Client: The target has a lone tyrosine, sitting in a loop just after a proline. It belongs to InfA, translation initiation factor 1 (IF-1), from an uncultured Caudovirales phage.

The target sequence is: MSKEDVMLLEGFVEELLPNAMFRVRVENMEKLVLGHLSGKMRKNNIKVLAGDEVDIEFSPYDLSRGRIVRRR

My starting nanobody is: EVQLVESGGGLVRAGGSLRLSCAASLRPSPNEIITVGWFRQDPGKEREFVAAILWGGSSTSYPDSVKGRFTISKDNARNAVYLQMNNLKPEDTAVYYCAVARNIAVGAEHYQYWGQGTQVTVSS

Computed backbone of the complex, before any changes:
Amino acid sequence: MSKEDVMLLEGFVEELLPNAMFRVRVENMEKLVLGHLSGKMRKNNIKVLAGDEVDIEFSPYDLSRGRIVRRR
Amino acid sequence: EVQLVESGGGLVRAGGSLRLSCAASLRPSPNEIITVGWFRQDPGKEREFVAAILWGGSSTSYPDSVKGRFTISKDNARNAVYLQMNNLKPEDTAVYYCAVARNIAVGAEHYQYWGQGTQVTVSS
């Protein structure tokens, strides 16, 4: 996966899941996507809760999953 | 099928501003993922990513070389996308292209539809 191909989108965390995973509502996507915290956020112990707005990265090769890189 | 027409190019002195427009024949469905991007190209070089916007939303992306100086925007009712270019530098001289991808993308290889380009020349 090329780093140059990722785009940040705005997302809304609807549900917390085990293992620092989240169901996220993302603009223009019909279904909730599966979001995971970036390694940097995990290392810095950044907490994300239901109701938070986040920046989430997607690769064009898998739009069902995204990487949460920032809590807004 | 998408038709794209760029306009607004021209000659401007360094430090100046220019606004490019892209008329697009888009009719996206509510759940269709469409990215509109601006790319630029010098003769003999590969196209360089300049800006992208998610058509159905507000998310944008910029490379560091233009961040803070260029702003992409859209007008869904007019099927138009704009590139506001401020604090222009001679290295911004290029042909600027509007392009459309049916995906979330910033890499040129993911864009299927391209305009014919508009020349931007920045004199020192």
């Amino acid at each position: 996966m090329s780093k140059e191909d990722v785009m940040l989108l705005e997302g809304f965390v609807e549900e917390l899941l085990p293992n620092a995973m989240f169901r996220v509502r993302v603009e223009n996507m019909e279904k909730l996507v599966l979001g995971h915290l970036s390694g940097k956020m995990r290392k810095n112990n950044i907490k994300v809760l239901a109701g938070d707005e986040v920046d989430i990265e997607f690769s064009p090769y898998d739009l069902s999953r995204g990487r949460i890189v920032r809590r807004r | 099928e998408v038709q794209l027409v760029e306009s607004g190019g021209g000659l401007v002195r360094a430090g100046g501003s220019l606004r490019l427009s892209c008329a697009a024949s888009l009719r996206p469905s509510p759940n269709e993922i469409i990215t509109v991007g601006w790319f630029r190209q010098d003769p003999g070089k590969e196209r360089e990513f300049v800006a992208a916007i998610l058509w159905g939303g507000s998310s944008t992306s910029y490379p560091d070389s233009v961040k803070g100086r260029f702003t992409i925007s859209k007008d869904n009712a007019r099927n138009a996308v704009y590139l506001q270019m401020n604090n222009l530098k001679p290295e911004d001289t290029a042909v600027y292209y509007c392009a459309v991808a049916r995906n979330i993308a910033v890499g040129a290889e993911h864009y299927q539809y391209w305009g014919q380009g508009t020349q931007v020349t920045v004199s020192s």

Consultant: I number residues sequentially along each chain, so that tyrosine is Y61. Every structure and outcome I describe is a computed view of the interface, with no lab measurement behind it. The starting nanobody has no reliable pose on the target.

Client: I'm tempted to drop N103D, in CDR3. Would I miss a better binder?

Consultant: No, drop it; predicted binding declines. Aspartate adds a negative charge to a similarly shaped side chain, but neither version docks convincingly, so contacts offer no explanation.

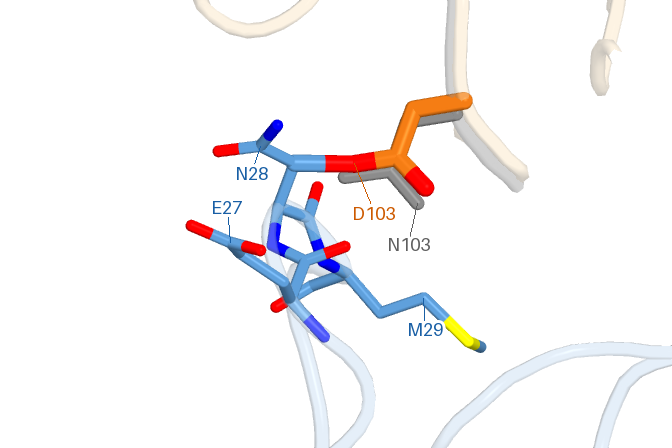
N103D near target E27, N28 and M29, with the old binder laid onto the new pose, the old side chain gray, the new one orange and target residues blue. These views use one predicted model apiece and draw its polar contacts as dashes; some don't hold up in repeat predictions, and the text doesn't count them.

Client: Does N31M, in CDR1, strengthen binding?

Consultant: No, predicted binding gets weaker. A long, greasy side chain replaces a small polar one, and the pose remains undefined. The starting design is still the current lead.

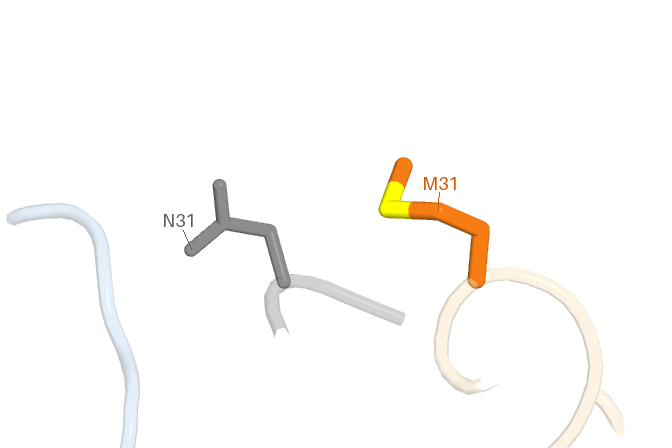
N31M, with the old binder laid onto the new pose and no target residue close enough to draw.

Client: Is it correct that N31G outperforms the current lead?

Consultant: Correct, it is predicted to do better. A credible pose emerges, with G31 just grazing target N28 and E30. So faint a contact suggests that glycine helps by freeing the loop to bend or by removing bulk. This mutant becomes the current lead.

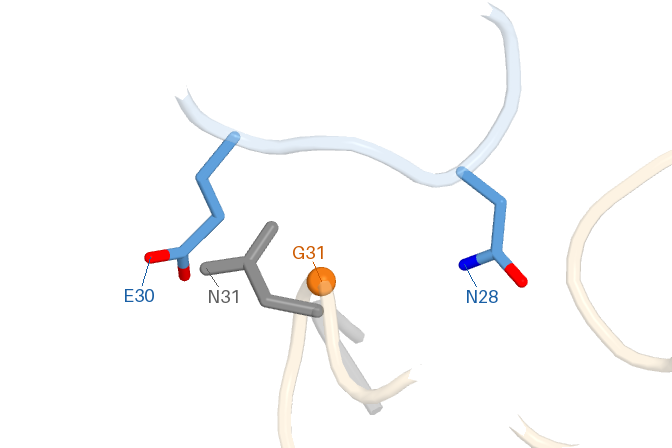
N31G with target N28 and E30.

Client: How does H110Y, in CDR3, affect the thermodynamic favourability of binding?

Consultant: Computed favourability drops sharply. H110 rests against target P60 and Y61, whereas the tyrosine mutant has no dependable pose. Rings often stack well on proline, but this larger one may not fit.

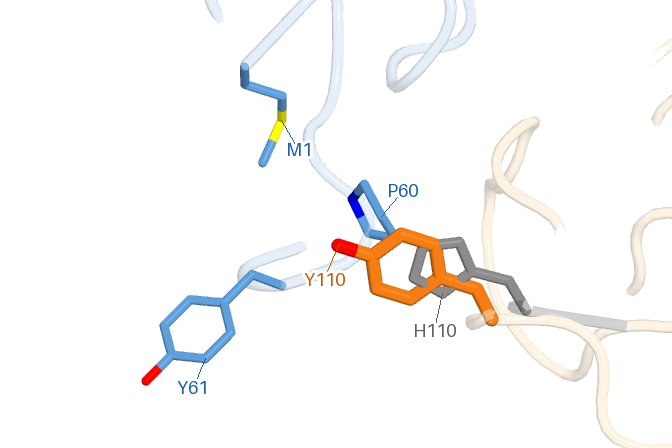
H110Y with target M1, P60 and Y61.

Client: Tell me whether S58T, in CDR2, affects binding.

Consultant: It doesn't appear to in the predictions. Both residues hydrogen-bond to target E27 through their backbone, which needs no particular side chain. Binder I104 loses its packing on target L63, and binder A105 on target P60, without evident cost. We retain serine.

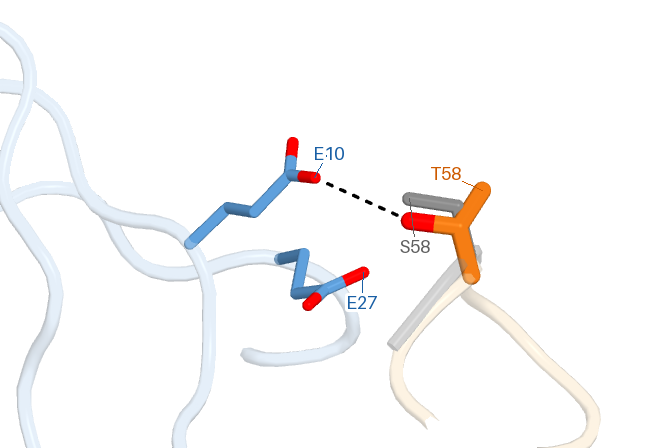
S58T with target E10 and E27.

Client: Does S58L sacrifice binding strength?

Consultant: Yes, a great deal of predicted strength is lost. With leucine there is no trustworthy pose in which to find serine's backbone bond to target E27. The contacts don't reveal why.

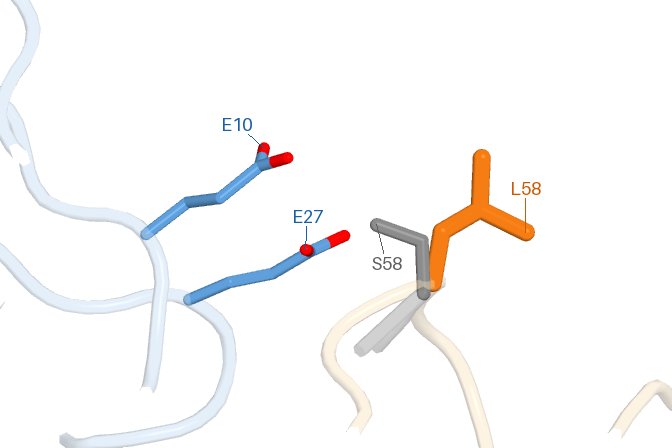
S58L with target E10 and E27.

Client: Would skipping A105K, in CDR3, mean missing a better binder?

Consultant: No, skip it; predicted binding falls steeply. A105 nestles against target P60, and lysine leaves the pose uncertain. Target E4 and D5 might seem to invite a positive charge, but the spot is probably too tight for a long side chain.

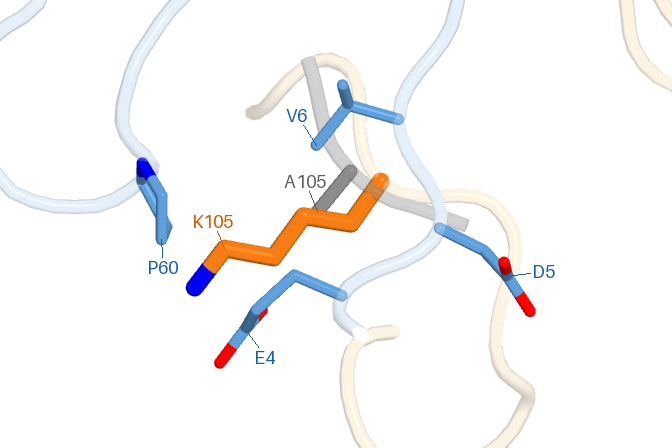
A105K with target E4, D5, V6 and P60.

Client: Does S58R strengthen binding?

Consultant: No, modelled binding stays about the same. Arginine keeps the backbone bond to target E27 and adds a salt bridge to target E10. Binder L54 gains packing on target L9, while binder I104 and A105 come away from target F58 and P60, respectively. These shifts may cancel, and exposed salt bridges often contribute little. Serine stays.

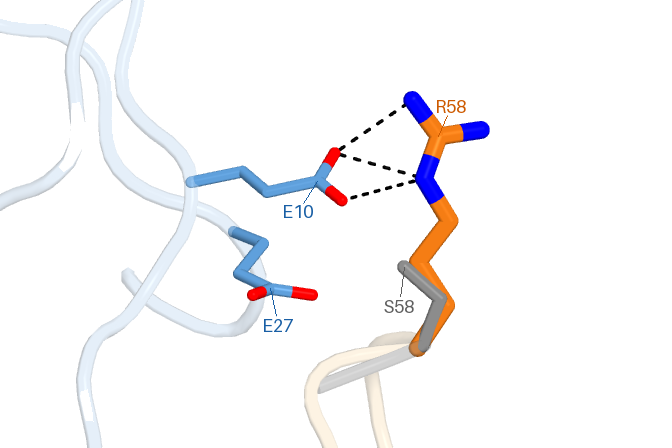
S58R with target E10 and E27.

Client: Am I right that S58M beats the current lead?

Consultant: No, predicted performance is on par, so the current lead stands. The backbone bond to target E27 persists. Since methionine and arginine are tolerated, neither size nor greasiness alone explains the leucine result.

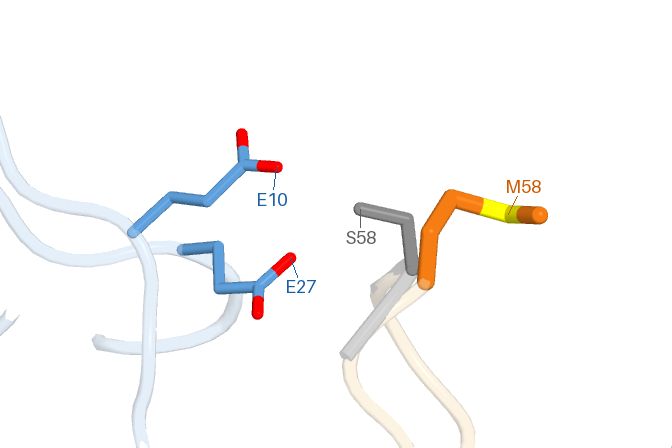
S58M with target E10 and E27.

Client: What does L54Q, in CDR2, do to the favourability of binding?

Consultant: It goes far down in the prediction. L54 lies against target E27 and N28, and with glutamine the nanobody has no settled pose. Those neighbours are polar, but leucine may be covering their nonpolar carbons, beside target M7 and L9.

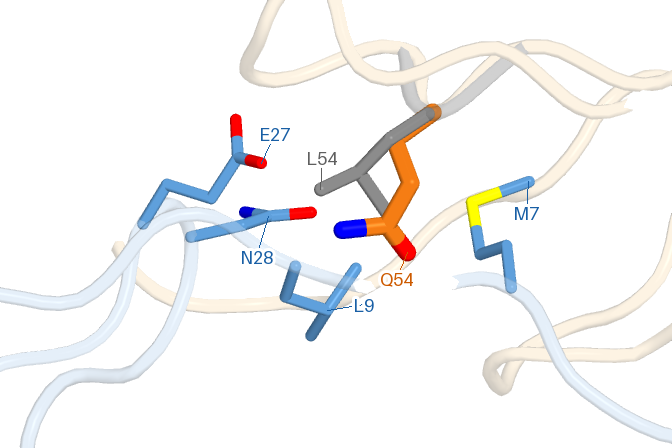
L54Q laid onto the earlier design's pose, with target M7, L9, E27 and N28.

Client: Tell me whether L54N makes a difference.

Consultant: It seems to: predicted binding weakens greatly. Leucine's packing on target E27 and N28 again gives way to an uncertain pose. Asparagine is close to leucine in shape, so the two amide mutants together suggest that hydrophobic character matters here.

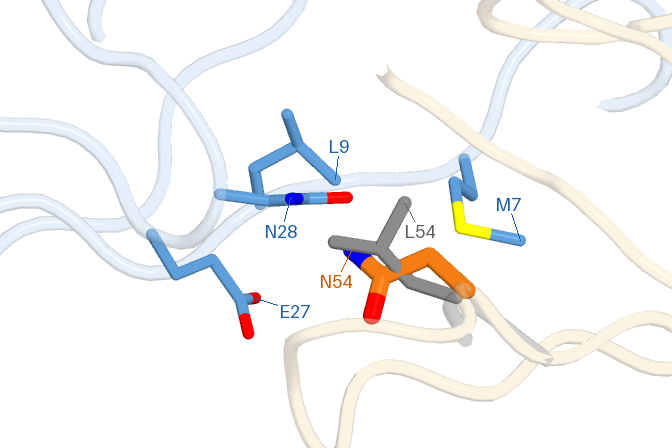
L54N laid onto the earlier design's pose, with target M7, L9, E27 and N28.

Client: Does N103T cost any binding strength?

Consultant: No, predicted strength improves greatly. Like asparagine, threonine packs against target P60 and hydrogen-bonds to its backbone. The differences lie elsewhere: binder I33 trades target M29 for L63, binder F49 meets target D5, and binder L54 reaches target L9. Threonine's branched side chain may steady CDR3 and reseat the nanobody, while remaining a neutral hydrogen-bond donor, which aspartate is not. The current lead is now N31G+N103T.

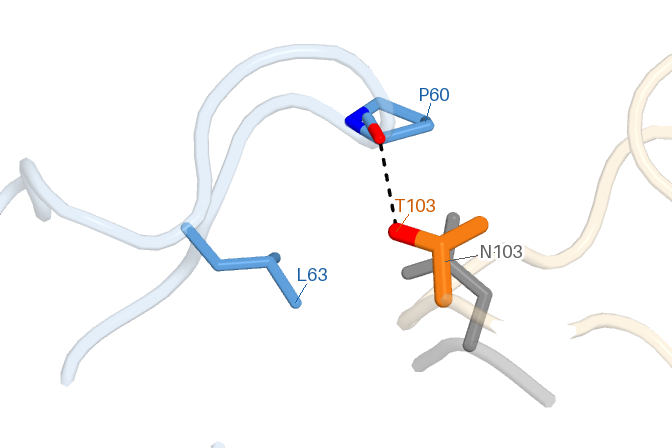
N103T with target P60 and L63.

Client: I'm inclined to leave out S58R on this new background. Would I miss a better binder?

Consultant: No, it is expected to bind about the same. S58 now only brushes target E27, and arginine restores the backbone hydrogen bond, this time without a salt bridge. We keep serine.

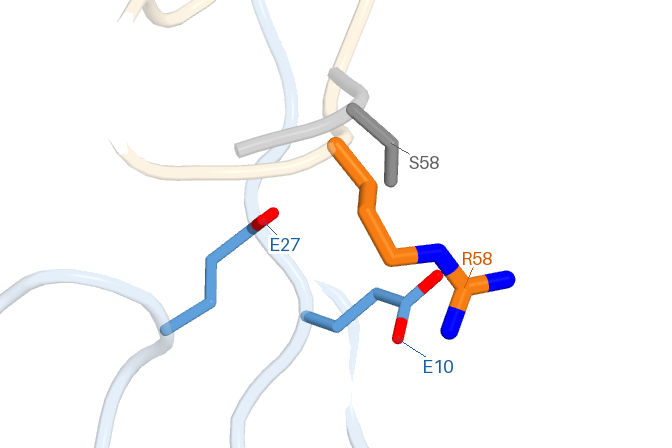
S58R with target E10 and E27.

Client: Does T35V, in CDR1, strengthen binding?

Consultant: Yes, it strengthens predicted binding. Threonine hardly reaches target M7, whereas valine packs against it. Swapping a hydroxyl for a methyl preserves the shape and likely suits the greasy methionine better. Binder I33 also regains target M29, though binder S59 loses its packing on M7. The current lead becomes N31G+T35V+N103T.

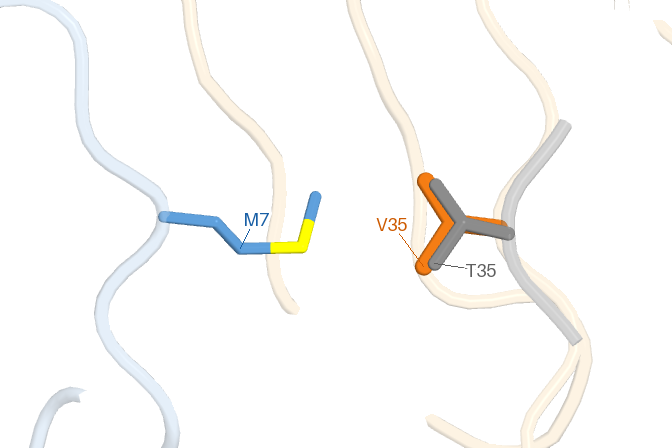
T35V with target M7.

Client: Is it fair to say that I53F, in CDR2, outperforms the current lead?

Consultant: No, it is predicted to underperform. Both side chains merely skim target M7, so the larger ring adds no packing there. Binder W55 gains a backbone hydrogen bond to target N28, leaving the decline unexplained by the contacts.

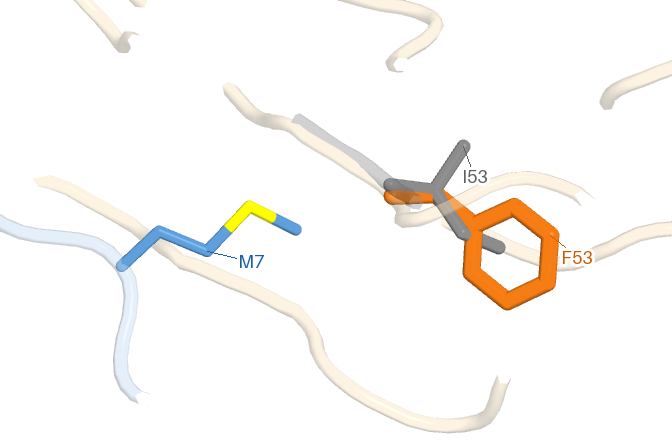
I53F with target M7.

Client: How is the favourability of binding affected by V106S, in CDR3?

Consultant: Computed favourability falls a long way. V106 sits against target D5 and V6, and the serine mutant cannot be placed reliably. Serine may be too small to fill that space.

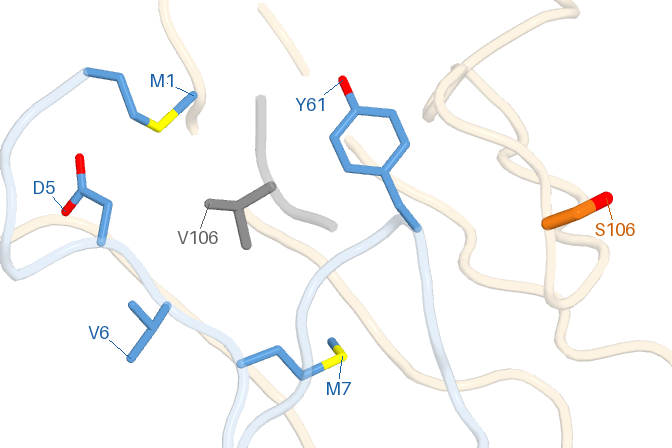
V106S laid onto the earlier design's pose, with target M1, D5, V6, M7 and Y61.

Client: Tell me whether V106T affects binding.

Consultant: It doesn't appear to; predicted binding is about level. Threonine still packs on target D5 and trades valine's contact with target V6 for a hydrogen bond to the D5 backbone. Both serine and threonine carry a hydroxyl, so the branched shape is probably what counts. Valine stays.

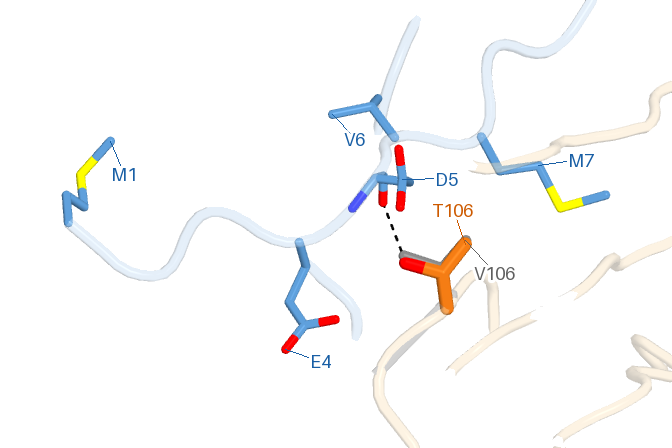
V106T with target M1, E4, D5, V6 and M7.

Client: Which design comes out best overall?

Consultant: N31G+T35V+N103T, which has a confidently modelled interface and is predicted to bind far better than the start.

Its sequence is: EVQLVESGGGLVRAGGSLRLSCAASLRPSPGEIIVVGWFRQDPGKEREFVAAILWGGSSTSYPDSVKGRFTISKDNARNAVYLQMNNLKPEDTAVYYCAVARTIAVGAEHYQYWGQGTQVTVSS

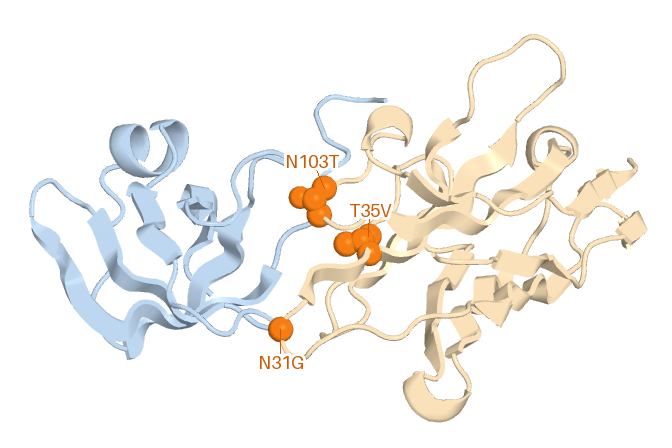
The whole final complex, with the target pale blue, the binder pale orange and side chains that differ from the start as orange spheres.

Client: So what does this target want from a binder?

Consultant: The predictions favor nonpolar cover for target M7, L9, M29 and L63, supplied by binder I33, V35, L54 and I104. Around target P60 and Y61, they favor a close fit: threonine at binder 103, with its hydrogen bond, little alanine at 105 and histidine at 110. Binder 106 does best with branched valine or threonine against target D5, and 31 with glycine.

CDR2 supplies a polar edge, with binder G56, S58, S59 and S61 hydrogen-bonding along target V6, L8, E27 and N28. Position 58 accepts varied side chains, but none of the replacements brings a predicted gain.

The changes to avoid, by these predictions, are amides at binder 54, extra bulk at 53, 105 or 110, serine at 106, leucine at 58 and, on the starting background, methionine at 31 or aspartate at 103. Binder D64 also lies near the like-charged target E4, a possible repulsion that no mutant tests.